Our target was a core-binding (CB) domain-containing protein from Nitrosopumilus sp., possibly just one domain of it: MSIKISTLLKKIDLLNSKENATVIIDFYNYIQDKGSSENHIINNLKVIIEYVSYLNETKLYDVDKKEHIITFLNIKIKDGLIDPEKRWITTWNHYLNRLKLFFRWLHNYHKTHLQISYPVMMEVQMKIGLRRILSK

Our starting binder was a nanobody of 120 residues: QVQLVESGGGLVQAGGSLRLSCAASGSNVSTYRLGWYRQAPGKQREVVATSLLGRYTDYADSVKGRFTISRDNDKNTVDLQMNNLKPEDTADYYCRAERRAGPYDYTEYWGQGTQVTVSS

Here is the predicted structure of the unmutated complex.
């Protein structure tokens, strides 16, 4: 049984920041306008809602360093005794890919001097990709 | 395409109450910013109240505490409960729906309006 868009909209309505909730709604409409499949929309919104919940009252527009993103993503790291097949790496990369799309859109949506840009998100992915390779 | 139809306007004495309703058709408006605007004779149109999702609402200072915006996403409607009405609330009231995908990427729809007259 898949999660419905209506359930995700209710989760957005419970967020502590109206500004951040507004941004997520605008992003939803954007990816819908691009013809994204329902599953693609759900997968993106799940990650972004989780990230914005993590930010709590910190504004999305104030996220200007890769360390803000890495700290959130590293929550997905699991101990080898609990996760011997290192499935967290796939989850970590999945979350990063969804956040890359979102912050790329946000950068074009609200041009500021200190916004996280697409090159910053690519740098984060390269570092984790090397970690994944070396740990095998 | 979204079509908006307002209802509930009329003549009421000062201190009275009215409830305006706006029915949207053509698309589901759950992700739209819905709102009520008004225009008095000889005045510019002004925002009265807006609603995003269920909990994010804003009101003009002149109506705070007297007016309540509410929406029912299942019925595709947005209502404005107007209490303690004053003669200065006399205006044409318009429903607005806005779908936004960016700061300059939006579409807006307007209803035809419903007249509210508050006599002293």
């Amino acid at each position: 049984m898949s999660i419905k868009i209506s359930t995700l909209l209710k989760k957005i309505d419970l967020l502590n920041s109206k500004e951040n909730a507004t941004v997520i709604i605008d992003f939803y409409n954007y990816i819908q306008d691009k013809g994204s499949s329902e599953n693609h929309i759900i997968n993106n919104l799940k990650v972004i809602i989780e990230y914005v919940s993590y930010l709590n009252e910190t504004k999305l527009y104030d996220v200007d360093k890769k360390e803000h993103i890495i700290t959130f993503l590293n929550i997905k790291i699991k101990d080898g005794l609990i996760d011997p097949e290192k499935r967290w790496i796939t989850t970590w990369n999945h979350y990063l890919n969804r956040l890359k799309l979102f912050f790329r859109w946000l950068h074009n949506y609200h041009k500021t001097h200190l916004q996280i840009s697409y090159p910053v998100m690519m740098e984060v992915q390269m570092k984790i990709g090397l970690r994944r390779i070396l740990s095998k | 395409q979204v079509q908006l139809v307002e209802s509930g306007g009329g003549l009421v004495q000062a201190g009275g109450s009215l409830r305006l309703s706006c029915a949207a058709s053509g698309s589901n408006v759950s992700t739209y910013r819905l709102g009520w605007y008004r225009q008095a004779p000889g005045k510019q149109r002004e925002v009265v109240a807006t609603s995003l999702l269920g909990r994010y609402t804003d009101y003009a200072d002149s109506v705070k505490g007297r007016f309540t915006i509410s929406r029912d996403n299942d019925k595709n409607t947005v209502d404005l409960q107007m209490n303690n009405l004053k003669p200065e609330d006399t205006a044409d009231y318009y429903c607005r729906a806005e779908r936004r995908a960016g700061p300059y990427d939006y579409t807006e729809y307007w209803g035809q309006g419903t007249q509210v007259t508050v006599s002293s």

Let's get our bearings. The site was mostly helical. The binder's CDR2 lay against target Ile12, Asp13, Lys18 and Ile25, CDR1 reached target Leu9 and Tyr28, and CDR3 ran past target Asp26, Asn29 and Asp33 to Tyr109. Numbering is sequential along each chain, not an antibody scheme. Every structure and binding effect here was computed, and none was measured.

## Design 1: positions 55 and 100

We began with lysine in place of binder Arg55 and tryptophan in place of Arg100. Arg55 had touched target Asp13 and Leu14, while Arg100 lay against target Asp26 and hydrogen-bonded through its backbone to Asn29. The predicted call on this pair: far worse. No reliable binding pose emerged, so neither replacement could be singled out.

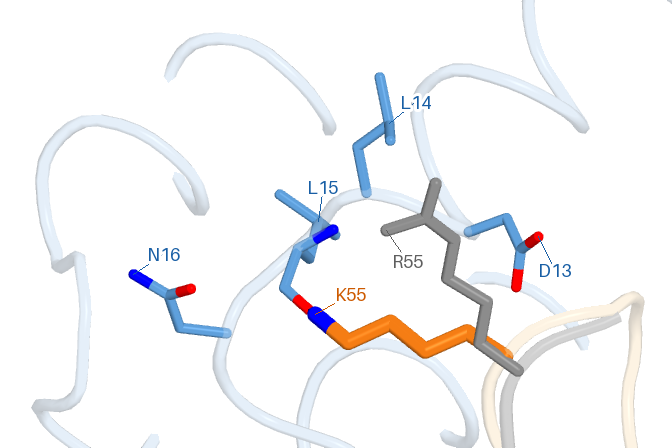
Lysine (orange) in place of binder Arg55 (gray), with target Asp13, Leu14, Leu15 and Asn16 in blue. In every panel, a dashed line is a polar contact in that particular model; the discussion ignores those that don't recur across predictions.

## Design 2: position 55

Next came threonine in place of binder Arg55, which had rested on target Asp13 and Leu14 and made a backbone hydrogen bond to Asp13. Introduced into the binder, threonine improved the predicted affinity, and this became the running best. It gave up Leu14 but added hydrogen bonds to Asp13's side chain and backbone, which may have helped in this background.

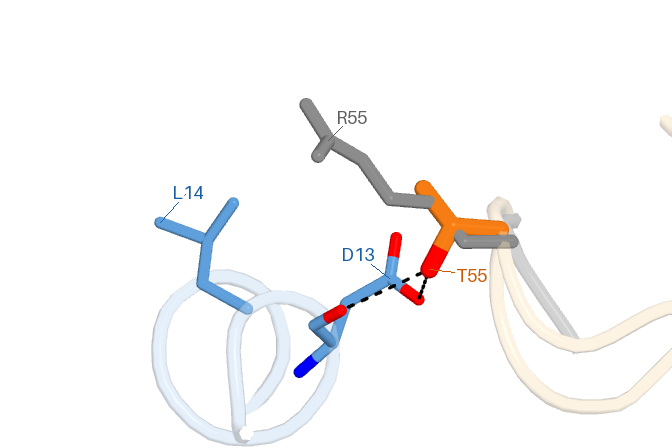
Threonine in place of binder Arg55, beside target Asp13 and Leu14.

## Design 3: position 53

What about asparagine in place of binder Leu53, which nestled against target Ile12, Asp13 and Ile25? For modelled binding, this was severely detrimental. The binder could not be placed with confidence. Presumably a polar amide was a poor partner for two greasy isoleucines.

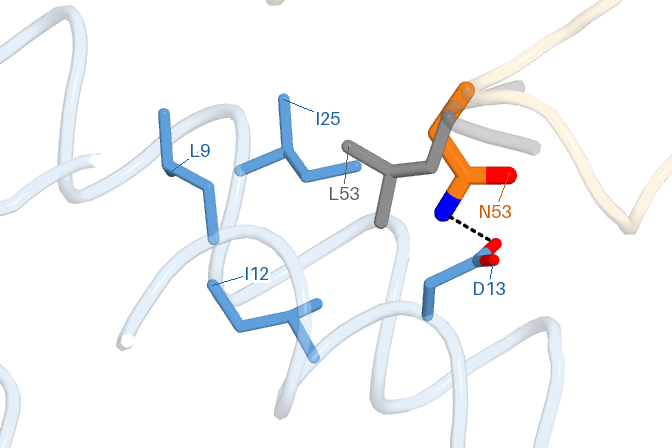
Asparagine in place of binder Leu53, with target Leu9, Ile12, Asp13 and Ile25.

## Design 4: position 53

At the same patch of target Ile12, Asp13 and Ile25 came isoleucine in place of binder Leu53. Think of this as a neutral replacement for predicted binding; the running best kept leucine. Isoleucine touched the same residues, although binder Gly54 lost its backbone hydrogen bond to target Asp13. A branched hydrocarbon of equal size apparently did much the same job.

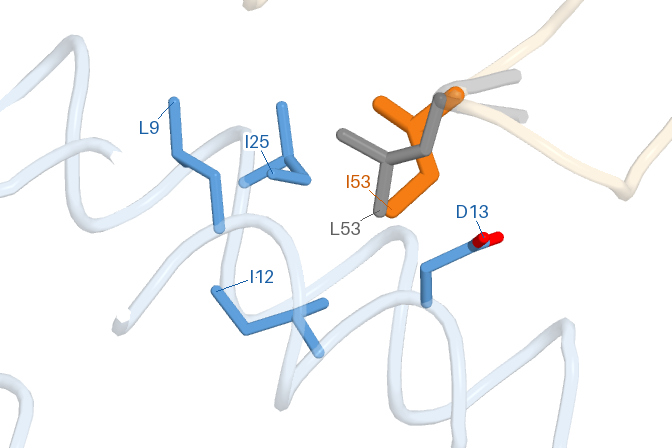
Isoleucine in place of binder Leu53, among target Leu9, Ile12, Asp13 and Ile25.

## Design 5: positions 55 and 99

This design had tyrosine in place of binder Thr55 and glutamate in place of Arg99. Thr55 had hydrogen-bonded to target Asp13. Arg99 had hydrogen-bonded to target Asn29 and Gln32 and formed a salt bridge with Asp33. The computed call: far worse. There was no trustworthy pose to inspect. Glutamate near Asp33 could have turned attraction into repulsion, but the bulky tyrosine may also have contributed.

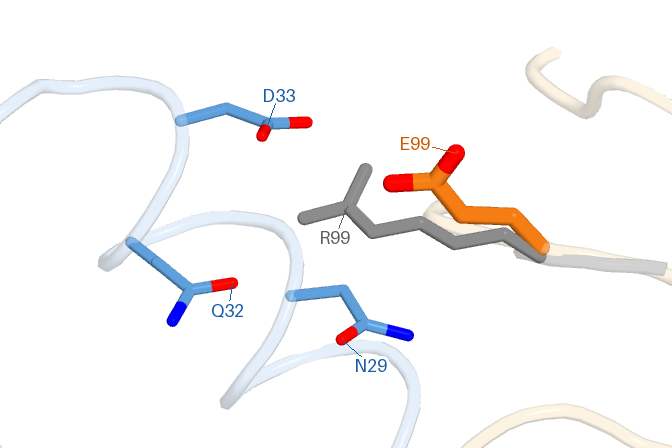
Glutamate in place of binder Arg99, laid onto the earlier design's pose, with target Asn29, Gln32 and Asp33.

## Design 6: position 53

Then we had methionine in place of binder Leu53, the neighbour of target Ile12, Asp13 and Ile25. With this replacement, predicted affinity was compromised. Methionine kept Asp13 and Ile25 and reached target Leu9, but lost Ile12. Compare that with isoleucine: being hydrophobic was probably not enough, and a compact, branched shape seemed to fit better.

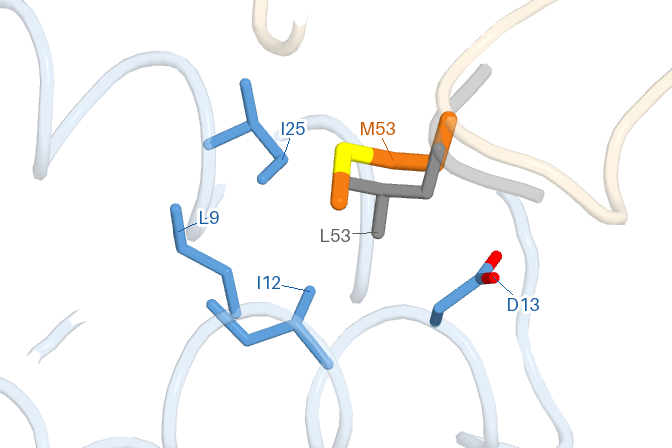
Methionine in place of binder Leu53, near target Leu9, Ile12, Asp13 and Ile25.

## Design 7: positions 31 and 101

Here glutamate stood in place of binder Thr31, and glycine in place of Ala101. Thr31 had touched target Leu9 and Tyr28 and hydrogen-bonded to Asn29. Ala101 had met target Asn29 and Tyr30, with a backbone hydrogen bond to Trp105. For predicted binding, the pair was strongly detrimental. No dependable pose was found. A charge beside nonpolar residues, a missing methyl group or a floppier loop could each have been responsible.

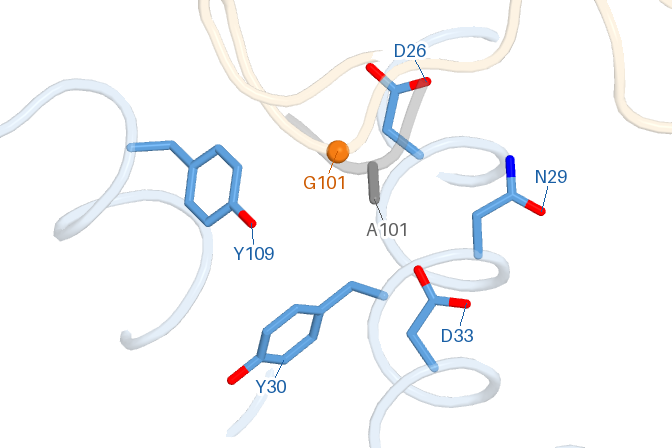
Glycine in place of binder Ala101, laid onto the earlier design's pose, with target residues including Asn29 and Tyr30.

## Design 8: positions 99 and 102

Now consider leucine in place of binder Arg99, with methionine in place of Gly102. The arginine had engaged target Asn29, Gln32 and Asp33, whereas the glycine only grazed target Tyr109. Think of this pair as a major downgrade to expected binding. The binder's placement was uncertain. Leucine could not supply arginine's polar contacts, and methionine may have crowded the loop, but their effects were not separated.

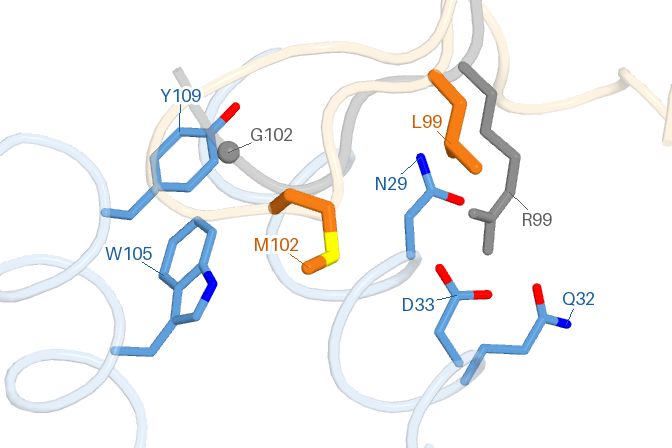
Leucine in place of binder Arg99 and methionine in place of Gly102, with target Asn29, Gln32, Asp33, Trp105 and Tyr109.

## Design 9: positions 31 and 102

Lysine in place of binder Thr31 came with alanine in place of Gly102. Recall that Thr31 sat among target Leu9, Tyr28 and Asn29, and Gly102 brushed target Tyr109. The modelled call: far worse. No convincing complex emerged. Perhaps position 31 suited neither charge, or the loop needed glycine's flexibility at 102; neither position was changed alone.

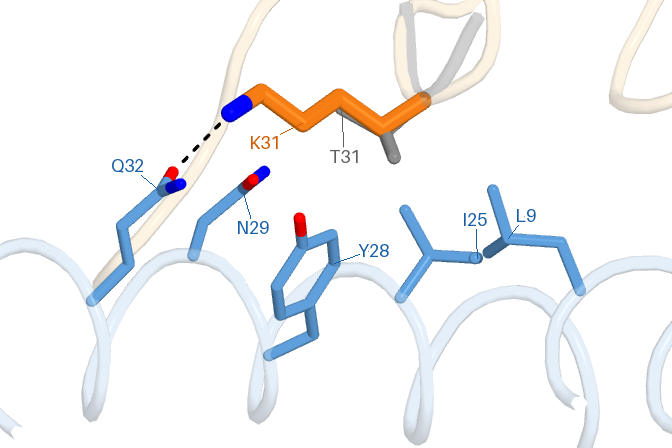
Lysine in place of binder Thr31, with target Leu9, Ile25, Tyr28, Asn29 and Gln32.

## Design 10: position 100

Next was lysine in place of binder Arg100, which had leaned on target Asp26 and made a backbone hydrogen bond to Asn29. Once introduced, lysine gave an improved computed affinity, and it joined Thr55 in the running best. It kept both contacts and also touched target Tyr109, though binder Gly54 lost its hydrogen bond to target Asp13. The slimmer positive side chain may have fitted this particular design better, but the contacts offered no clear explanation.

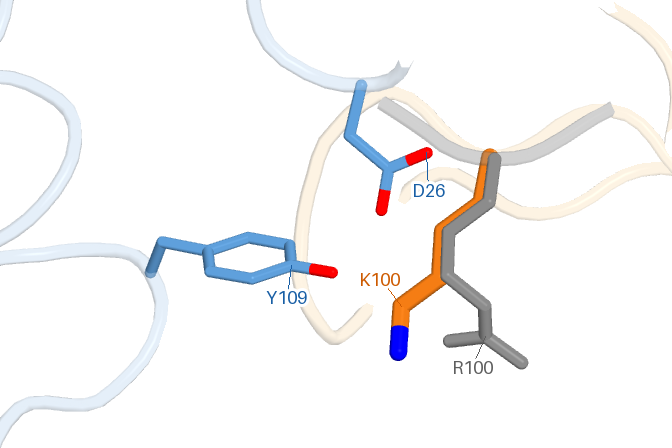
Lysine in place of binder Arg100, beside target Asp26 and Tyr109.

## Design 11: positions 53 and 99

This time proline stood in place of binder Leu53, and tyrosine in place of Arg99. The leucine had covered target Ile12, Asp13 and Ile25, and the arginine had held target Asn29, Gln32 and Asp33. For binding, the combination was predicted to be highly detrimental.

The pose shifted. Proline touched only Ile25, while tyrosine hydrogen-bonded to Asn29 and Asp33 but lacked the salt bridge and the Gln32 contact. Binder Thr31, Leu52 and Tyr56 also lost contacts with target Leu9, Thr22 and Ile12, respectively. Disturbing two anchors at once probably loosened the wider interface.

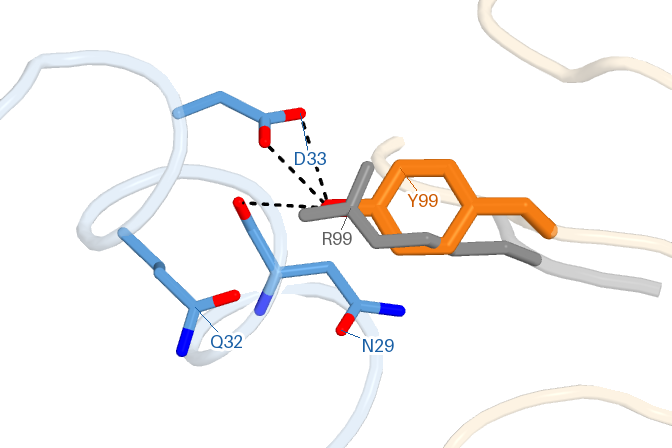
Tyrosine in place of binder Arg99, with target Asn29, Gln32 and Asp33.

## Design 12: positions 56 and 103

Then came phenylalanine in place of binder Tyr56 and tyrosine in place of Pro103. Tyr56 had hydrogen-bonded to the target backbone at Ile12, Asp13 and Leu15 and pressed against Asp13, Lys18 and Ala21. Pro103 had touched target Tyr109. Think of this pair as an upgrade to predicted binding; both entered the running best.

Phe56 lost those hydrogen bonds but kept the packing and added target Ser17. Tyr103 reached target His110 as well as Tyr109. Broader aromatic packing may have outweighed the lost bonds, although neither replacement could take the credit alone.

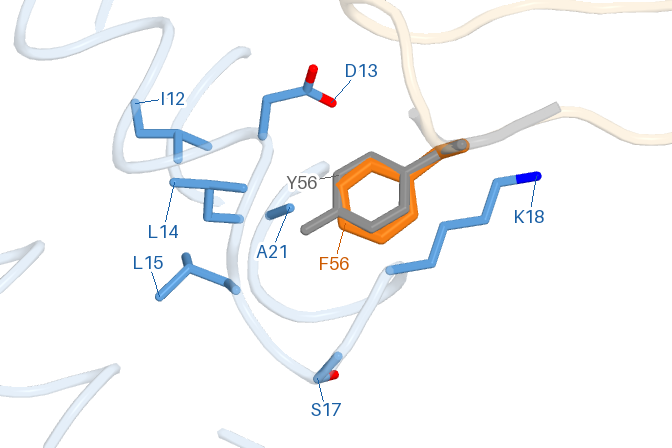
Phenylalanine in place of binder Tyr56, with target residues including Asp13, Ser17, Lys18 and Ala21.

## Design 13: positions 28 and 100

Here we had threonine in place of binder Asn28, which had no lasting target contact, and arginine in place of Lys100, which now touched target Asp26 and Asn29. The predicted call: no real difference, and neither was kept. Thr28 made no steady contact either, Arg100 matched lysine's contacts, and binder Thr55 lost part of its hold on target Asp13. Lysine's earlier advantage may therefore have depended on context.

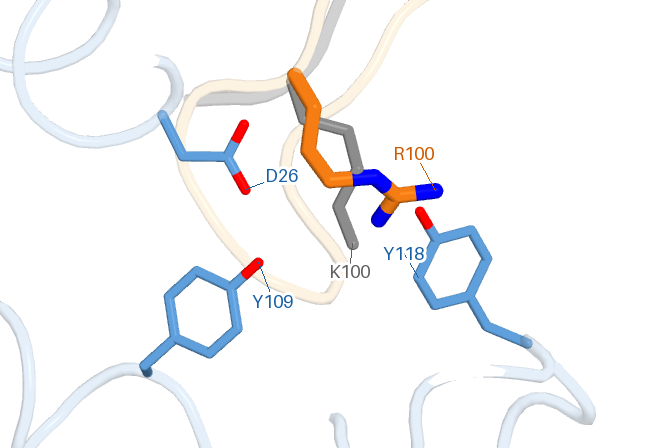
Arginine in place of binder Lys100, the old binder laid onto the new pose, with target Asp26, Tyr109 and Tyr118.

## Design 14: position 55

What about arginine back in place of binder Thr55, the hydrogen-bonding partner of target Asp13? Returned to the binder, arginine left the expected affinity roughly conserved, and threonine stayed in the running best. Arginine kept the backbone bond and regained target Leu14, but lacked threonine's extra hydrogen bonds. Those bonds were apparently dispensable in this background, for reasons the contacts did not reveal.

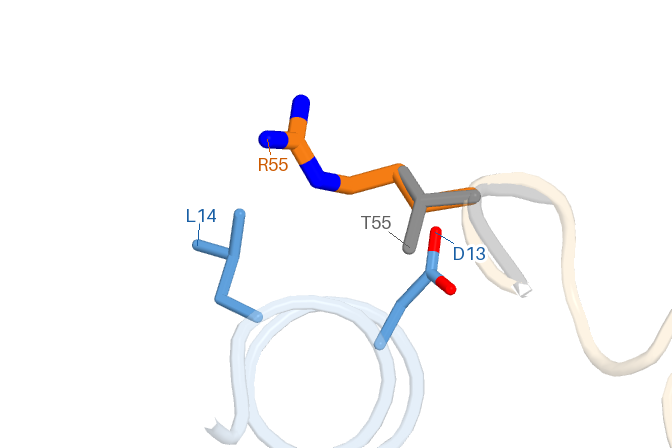
Arginine in place of binder Thr55, beside target Asp13 and Leu14.

## Design 15: position 33

Over in CDR1, threonine went in place of binder Arg33, which had formed a salt bridge with target Asp26. For computed binding, this was neutral, and it was not carried forward. Threonine had no persistent contact, but binder Lys100 took up a salt bridge with Asp26, plausibly making up for the loss.

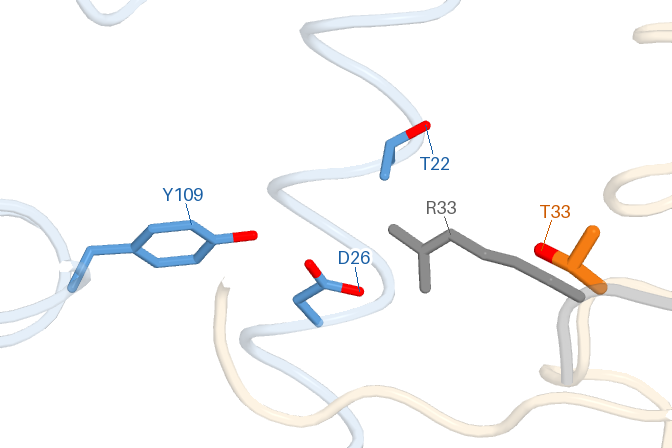
Threonine in place of binder Arg33, with target Thr22, Asp26 and Tyr109.

## Design 16: position 52

In CDR2 came arginine in place of binder Leu52, which had rested on target Ala21 and Thr22. Think of this as a steep downgrade to modelled binding. Arginine hydrogen-bonded to Thr22 but brought its positive charge close to target Lys18, and binder Phe56 lost target Ser17. Repulsion and lost packing likely outweighed the new bond.

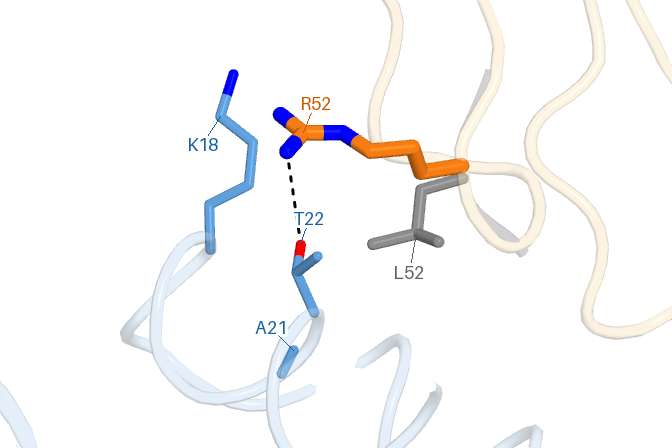
Arginine in place of binder Leu52, near target Lys18, Ala21 and Thr22.

## What this target wants

The overall best was design 12, carrying Thr55, Phe56, Lys100 and Tyr103: QVQLVESGGGLVQAGGSLRLSCAASGSNVSTYRLGWYRQAPGKQREVVATSLLGTFTDYADSVKGRFTISRDNDKNTVDLQMNNLKPEDTADYYCRAERKAGYYDYTEYWGQGTQVTVSS

It was predicted to bind far better than the start, with moderate confidence in its interface.

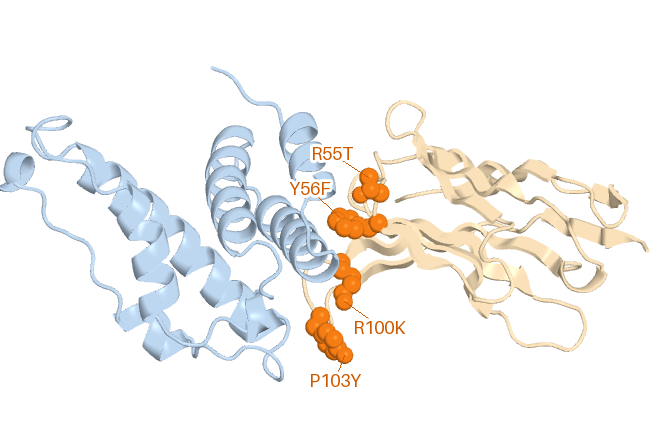
The whole final complex, with the target pale blue, the binder pale orange and side chains that differ from the start as orange spheres.

So what should you take away? In the binder's CDR2, the predictions favored hydrophobic packing: leucine or isoleucine at 53 against target Ile12 and Ile25, leucine at 52, and an aromatic ring at 56. Threonine at 55 suited target Asp13, though its advantage depended on context. Binder Asp58 paired with target Lys18 but was never varied.

In CDR3, they favored positive side chains facing the target's acids, with Arg99 at Asp33 and lysine or arginine at 100 beside Asp26, where binder Arg33 appeared replaceable. They also favored keeping binder Thr31, Ala101 and Gly102 small, and tyrosine at 103 against target Tyr109 and His110. Remember that the evidence for these four positions, and for 56 and 99, came only from paired replacements.

The predictions argued against a positive charge at binder position 52, near target Lys18, and against a polar or unbranched side chain at 53. More tentatively, they argued against charging position 31 or giving up Arg99.